Designing a minibinder for an amidohydrolase family protein

Target, from Dethiosulfatibacter aminovorans: MDASIIFINGNIVTMDNGMIAEALAVENERILYVGDNSQAMKYLSVDTCVVNLKGKTITPVYNRTNPLGFIDDILREAAESNKDNRIYELLESMTLKASRDKKTGMIREGYLADIVVLDSNPLVLSFEMLESINLESVYIDGSLVYEATKREI

Starting binder, 94 residues: SKIVLAEVKLKVPDDGGDLVTLTLNAIEDDGEYFLEINYDGNTKVVGVPSIGEEEVEALVEIVKEFLEENGNSNVTKEQIRDLLRVLVREVKKQ

Modelled complex:
Amino acid sequence: MDASIIFINGNIVTMDNGMIAEALAVENERILYVGDNSQAMKYLSVDTCVVNLKGKTITPVYNRTNPLGFIDDILREAAESNKDNRIYELLESMTLKASRDKKTGMIREGYLADIVVLDSNPLVLSFEMLESINLESVYIDGSLVYEATKREI
Amino acid sequence: SKIVLAEVKLKVPDDGGDLVTLTLNAIEDDGEYFLEINYDGNTKVVGVPSIGEEEVEALVEIVKEFLEENGNSNVTKEQIRDLLRVLVREVKKQ
Repeated sequence: MDASIIFINGNIVTMDNGMIAEALAVENERILYVGDNSQAMKYLSVDTCVVNLKGKTITPVYNRTNPLGFIDDILREAAESNKDNRIYELLESMTLKASRDKKTGMIREGYLADIVVLDSNPLVLSFEMLESINLESVYIDGSLVYEATKREI
Repeated sequence: SKIVLAEVKLKVPDDGGDLVTLTLNAIEDDGEYFLEINYDGNTKVVGVPSIGEEEVEALVEIVKEFLEENGNSNVTKEQIRDLLRVLVREVKKQ
């Protein structure tokens, strides 16, 4: 069908069996497609908002009530394990805790479009660099609910 | 002169259930720092020593009080704290 939003040129950390995608299409409140750019663009219509991620990272939202705590949640998860865990393993643990609903906590076709857009990829950073990552935007039910604007020069 | 260091916007439901935008601006003006809070056409400006982690808990109380005065008792201190923390991170990115 037609997408309401298409994200392209990204690093889509799906948390669905380790899949990393480059594009994501959203129809209203749900994920329509996750995969490559060319296939996602087939859902384009005149009303579609196209977002060029420019290599930025998308992750699932793990807490719909307090979605802005994404980085703090990772740090808390690491502290509870009392180890310098790989960030992916911390995200897997958070995914397991969130997956009770089966419609959230992953980026998968038919799931709710609850996503965080990050300015860099946490999976390629050292644990010490996590606090340097910023949330650029958050979508809940496919709707933009948070955005940050950089200082203009 | 006045510089907006960072701006964050969050859509929150008011007491009537309508989504309203809460905007926080971190401002520097001639070496002094301010938090500007915009909600539903109402504005509050708070002078602070810095836009940093040290200020977050005091600012949570100020933002919560401002929201309650302006028709929003639903936004929790946890949500406000999270918003302030992402603002602080945006400023540090500068």

The site has two main parts. The binder's first strand pairs with the target strand running from L144 to K150, while its second helix lies against the target's T65 to D72 stretch and the loop around N134. All structures here are models, and every effect on binding is a prediction, not a measurement. Changes are always in the binder, and the starting design is the first lead.

Problem: What happens with R89D and K93F in the second helix, plus Q94W at the tail?

Solution: Predicted affinity falls sharply, and the candidate is dropped. Binder R89 had packed against target I71 and formed a salt bridge with D72, while binder K93 paired with target D119. The candidate cannot be placed reliably. Putting an acid near D72 is a plausible cause, but the changes are not separated.

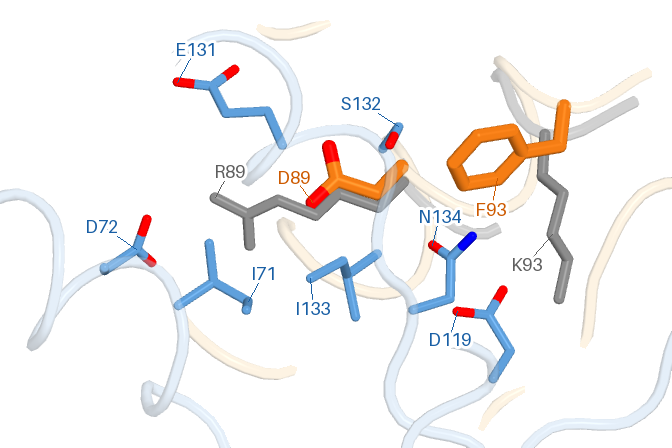
K93F and R89D are overlaid on the earlier pose near target I71, D72, D119 and N134, with old side chains gray, new ones orange and target residues blue. Throughout, dashed lines are the polar contacts of just the one model drawn; the text follows the consensus of the predictions, so the two can differ.

Problem: How does V8K in the first strand fare alongside E78L in the second helix?

Solution: The modelled interaction gets much weaker, so neither is kept. Binder V8 had rested on target Y146 and A148, and binder E78 had hydrogen-bonded to target N66. No dependable binding arrangement emerges, perhaps because lysine brings charge into a nonpolar patch or because leucine cannot supply that hydrogen bond.

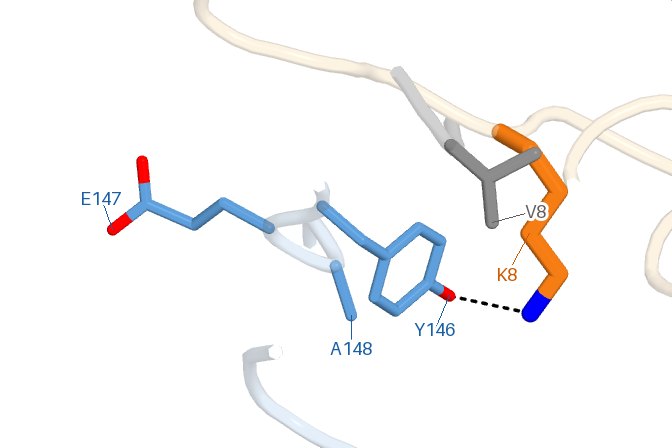
V8K is shown with target Y146, E147 and A148.

Problem: What follows from G16D in a loop, with Q79I and D82S in the second helix?

Solution: The combination is predicted to be strongly deleterious and is discarded. Binder Q79 had hydrogen-bonded to the backbone of target T65, and binder D82 had lain against target L68. Binder G16 had no lasting contact, though losing glycine can strain a loop. The candidate's placement is too uncertain to assign blame.

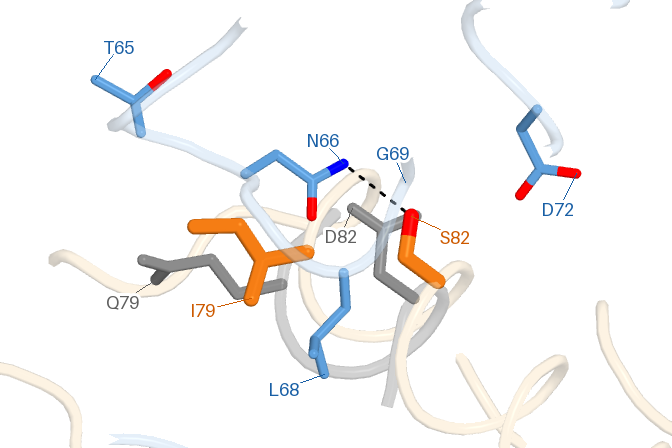
D82S and Q79I appear with target T65, N66, L68, G69 and D72.

Problem: What do Q79V and V86N in the second helix do together with Q94L?

Solution: Predicted affinity rises, and this candidate becomes the current lead. Binder V86 had packed against target L68 and Y146; asparagine instead hydrogen-bonds to the L68 backbone, which may anchor the helix more precisely. Binder V79 trades the bond to target T65 for packing on N66, and binder L94 grazes target K150. Binder L5 also gains a backbone hydrogen bond to target R151, extending the strand pairing. No single change can claim the gain.

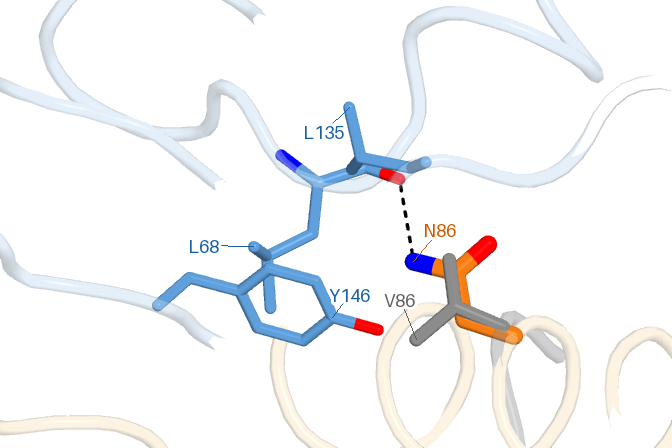
V86N is shown with target L68, L135 and Y146.

Problem: How does the current lead respond to K2R in the first strand and E90A in the second helix?

Solution: The modelled interaction gets stronger, and both are carried forward. Binder position 2 makes no persistent contact with either side chain. Binder E90 had hydrogen-bonded to target N134 and packed against N134 and A148; alanine retains just a backbone bond to N134. Binder N86 now reaches target L135, and binder R89 reaches target I133, suggesting that removing glutamate lets the helix settle against this loop.

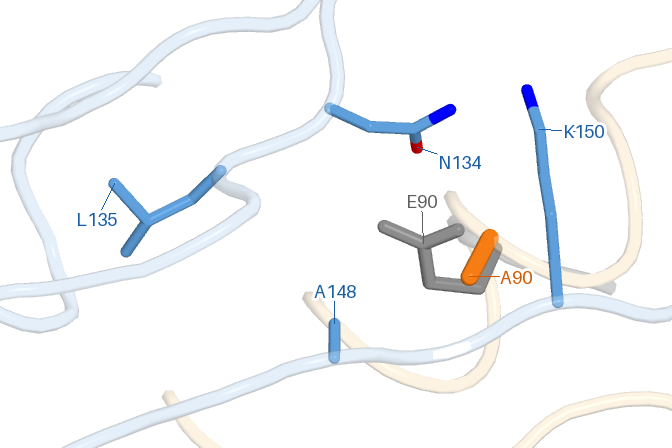
E90A appears with target N134, L135, A148 and K150.

Problem: What is the effect of V8Y and K9M, neighbours in the first strand?

Solution: Predicted affinity falls steeply, and the current lead stands. Binder Y8 still packs against target Y146 and A148 and adds a hydrogen bond to N134. Binder M9 keeps its backbone bond to target E147 and packs there too, while binder K11 loses a bond to the backbone of target L144. These contacts do not explain so large a loss. Tyrosine may be too bulky, or lysine may suit the acidic E147 better.

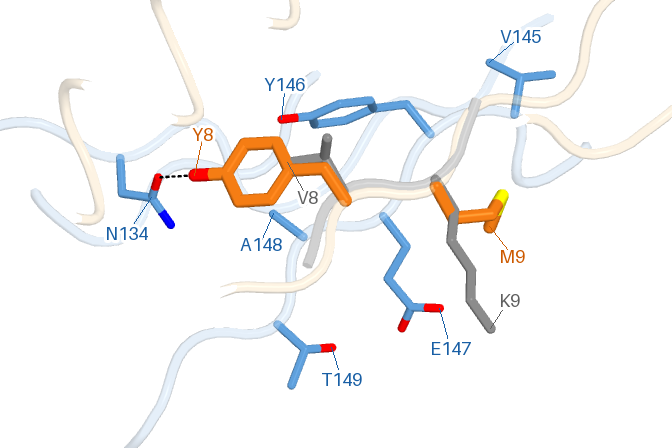
V8Y and K9M are shown with target N134 and V145 through T149.

Problem: What comes of placing serines in the second helix, D82S and K93S?

Solution: The pair is predicted to be beneficial and joins the current lead. Binder S82 preserves aspartate's hydrogen bond to target N66 and packing on L68, without a negative charge near D72. Binder S93 gives up lysine's salt bridge to target D119 and bond to the S132 backbone, and hydrogen-bonds to N134 and K150 instead. It also removes a positive charge beside target K150. Relief of repulsion is a reasonable inference at both positions, and D82S is evidently tolerable without G16D and Q79I in this newer background.

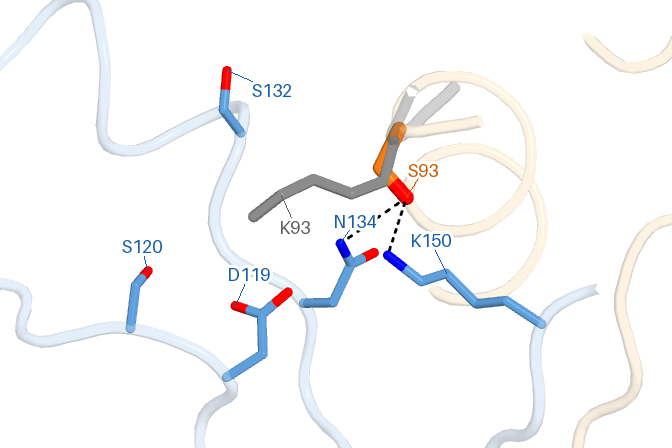
K93S appears with target D119, S120, S132, N134 and K150.

Problem: How do V79I and A90L in the second helix compare with the current lead?

Solution: Predicted affinity hardly moves, so neither is adopted. Binder I79 packs against target N66 as valine does. Binder L90 adds packing on target N134, A148 and K150, but binder N86 loses touch with target L135. Since leucine fits, the earlier gain may owe more to shedding glutamate's charge than its bulk.

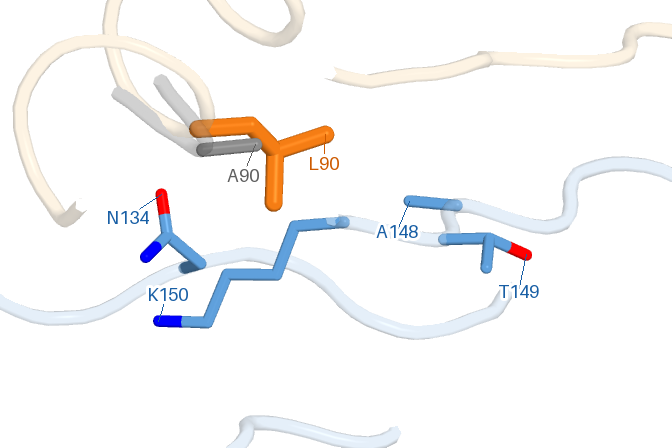
A90L is shown with target N134, A148, T149 and K150.

Problem: What if R2K and V79Q restore two starting residues?

Solution: The reversal is predicted to be neutral, and the current lead is retained. Binder K2 stays clear of the target, while binder Q79 regains its bond to the target T65 backbone and packs against N66. This suggests that K2R and Q79V contributed little to the earlier gains.

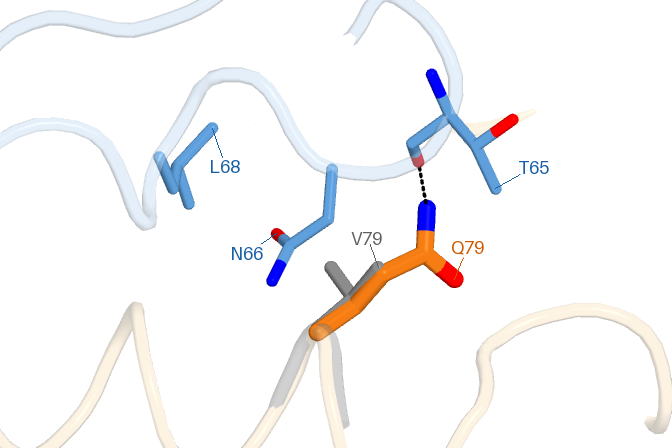
V79Q appears with target T65, N66 and L68.

Problem: What do L10Y and K11R do in the first strand?

Solution: The modelled interaction is about as strong as before, and neither is kept. Binder Y10 extends leucine's packing on target L68 to V145 and Y146. Binder R11 maintains the backbone bond to target V145, which needs no particular side chain. The ring fits without an evident advantage.

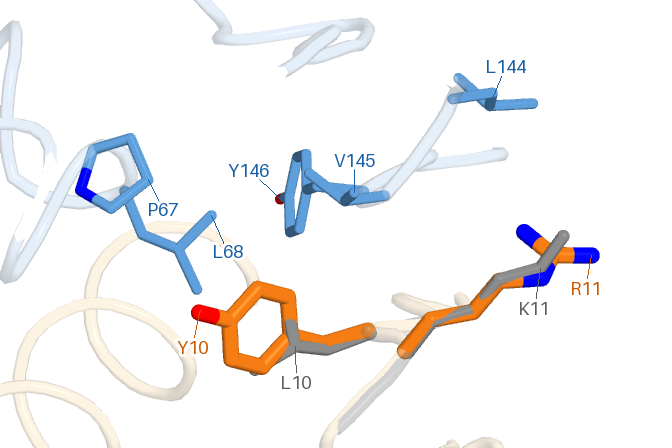
L10Y and K11R are shown with target P67, L68 and L144 through Y146.

Problem: How do E7D and L10F in the first strand fare with L83F in the second helix?

Solution: Predicted affinity holds level, leaving the current lead in place. Binder D7 keeps the backbone bond to target T149. Binder F10 spreads over target L68, V145 and Y146, and binder F83 covers L68 and Y146 as leucine does. Binder A90 and S93 lose their bonds to target N134, possibly offsetting the extra packing.

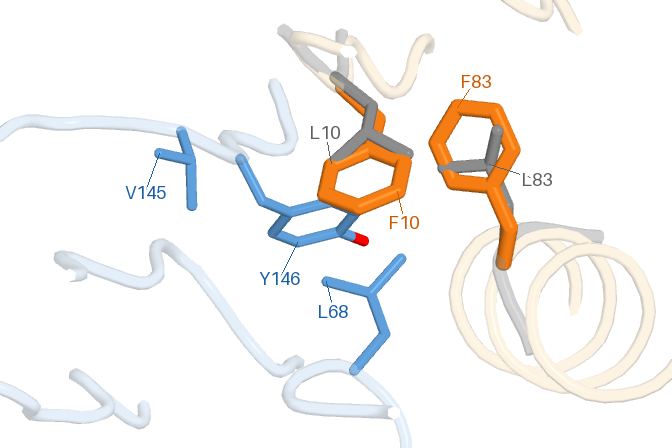
L10F and L83F appear with target L68, V145 and Y146.

Problem: What results from S1M and I51F in loops, plus E78D in the second helix?

Solution: The set is predicted to be neutral and is left behind. Binder positions 1 and 51 have no regular target contact before or after. Binder E78 only brushes target N66, whereas D78 forms a hydrogen bond to it involving backbone, apparently to little effect.

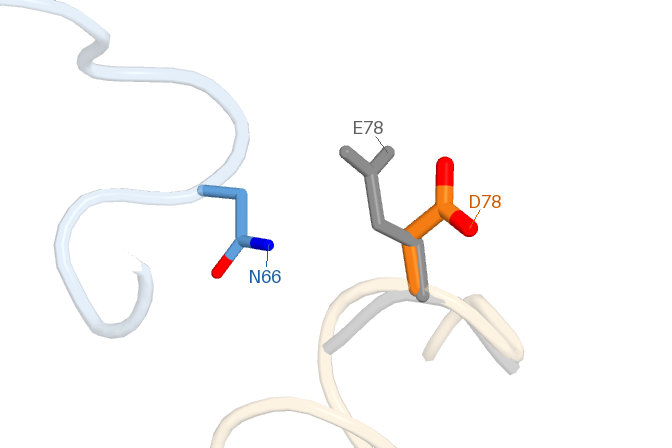
E78D is shown with target N66.

Problem: What about E28L in the second strand, E55V in the first helix and N74K in a loop?

Solution: The modelled interaction is essentially unchanged, and none is retained. Neither the old nor the new side chains engage the target consistently, which probably explains the indifference.

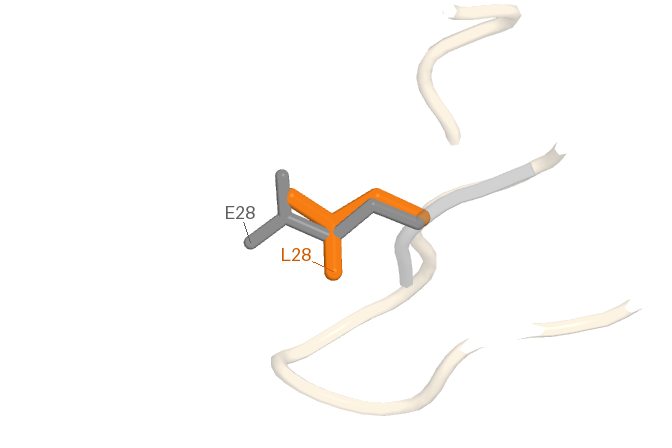
E28L is shown with no target residue close enough to draw.

Problem: What happens when E55V is paired with E78D?

Solution: Predicted affinity stays about the same, as does the current lead. Binder V55 remains off the interface, and binder D78 again bonds to target N66 without apparent benefit.

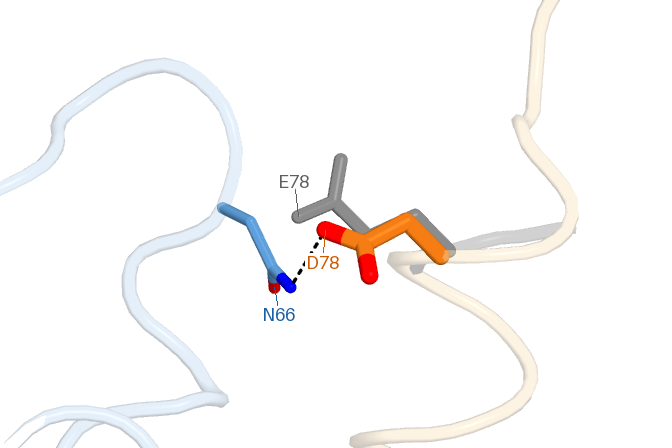
E78D appears beside target N66.

Problem: How does L83F in the second helix combine with L94V at the tail?

Solution: The pair is predicted to be neutral and is not adopted. Binder F83 preserves packing on target L68 and Y146, while position 94 shifts from target K150 and R151 to R151 and I153. Binder R89 gains a bond to the target E131 backbone, but binder A90 and S93 lose theirs to target N134, perhaps an even trade.

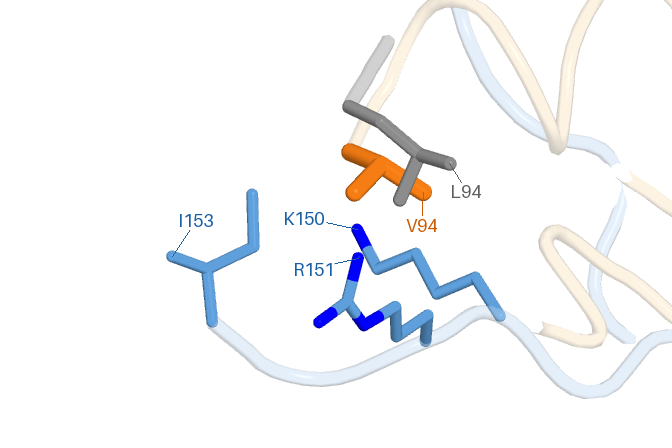
L94V is shown with target K150, R151 and I153.

The best design carries K2R, Q79V, D82S, V86N, E90A, K93S and Q94L. Its interface is modelled with confidence, and its predicted affinity is far above the starting design's.

Final binder: SRIVLAEVKLKVPDDGGDLVTLTLNAIEDDGEYFLEINYDGNTKVVGVPSIGEEEVEALVEIVKEFLEENGNSNVTKEVIRSLLRNLVRAVKSL

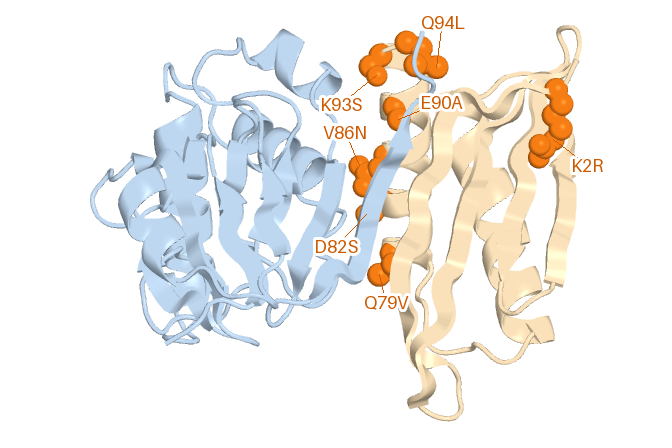
The whole final complex is shown with the target pale blue, the binder pale orange and side chains that differ from the start as orange spheres.

The predictions favor a binder whose positions 5, 7, 9 and 11 pair through their backbones with target R151, T149, E147 and V145. They favor compact valine at binder position 8, against target Y146 and A148, and leucine or an aromatic ring at binder positions 10 and 83, over target L68. Along the helix, they favor binder R85 and R89 opposite target D72, asparagine at binder position 86 for the target L68 backbone, small polar serines at binder positions 82 and 93, and an uncharged residue at 90. Binder position 79 accepts valine, isoleucine or glutamine, and 94 accepts leucine or valine.

The predictions argue against acids facing target D72, a positive charge beside target K150, and lysine or tyrosine at binder position 8, though each warning rests on combined changes. Extra bulk at already packed positions brings no predicted gain.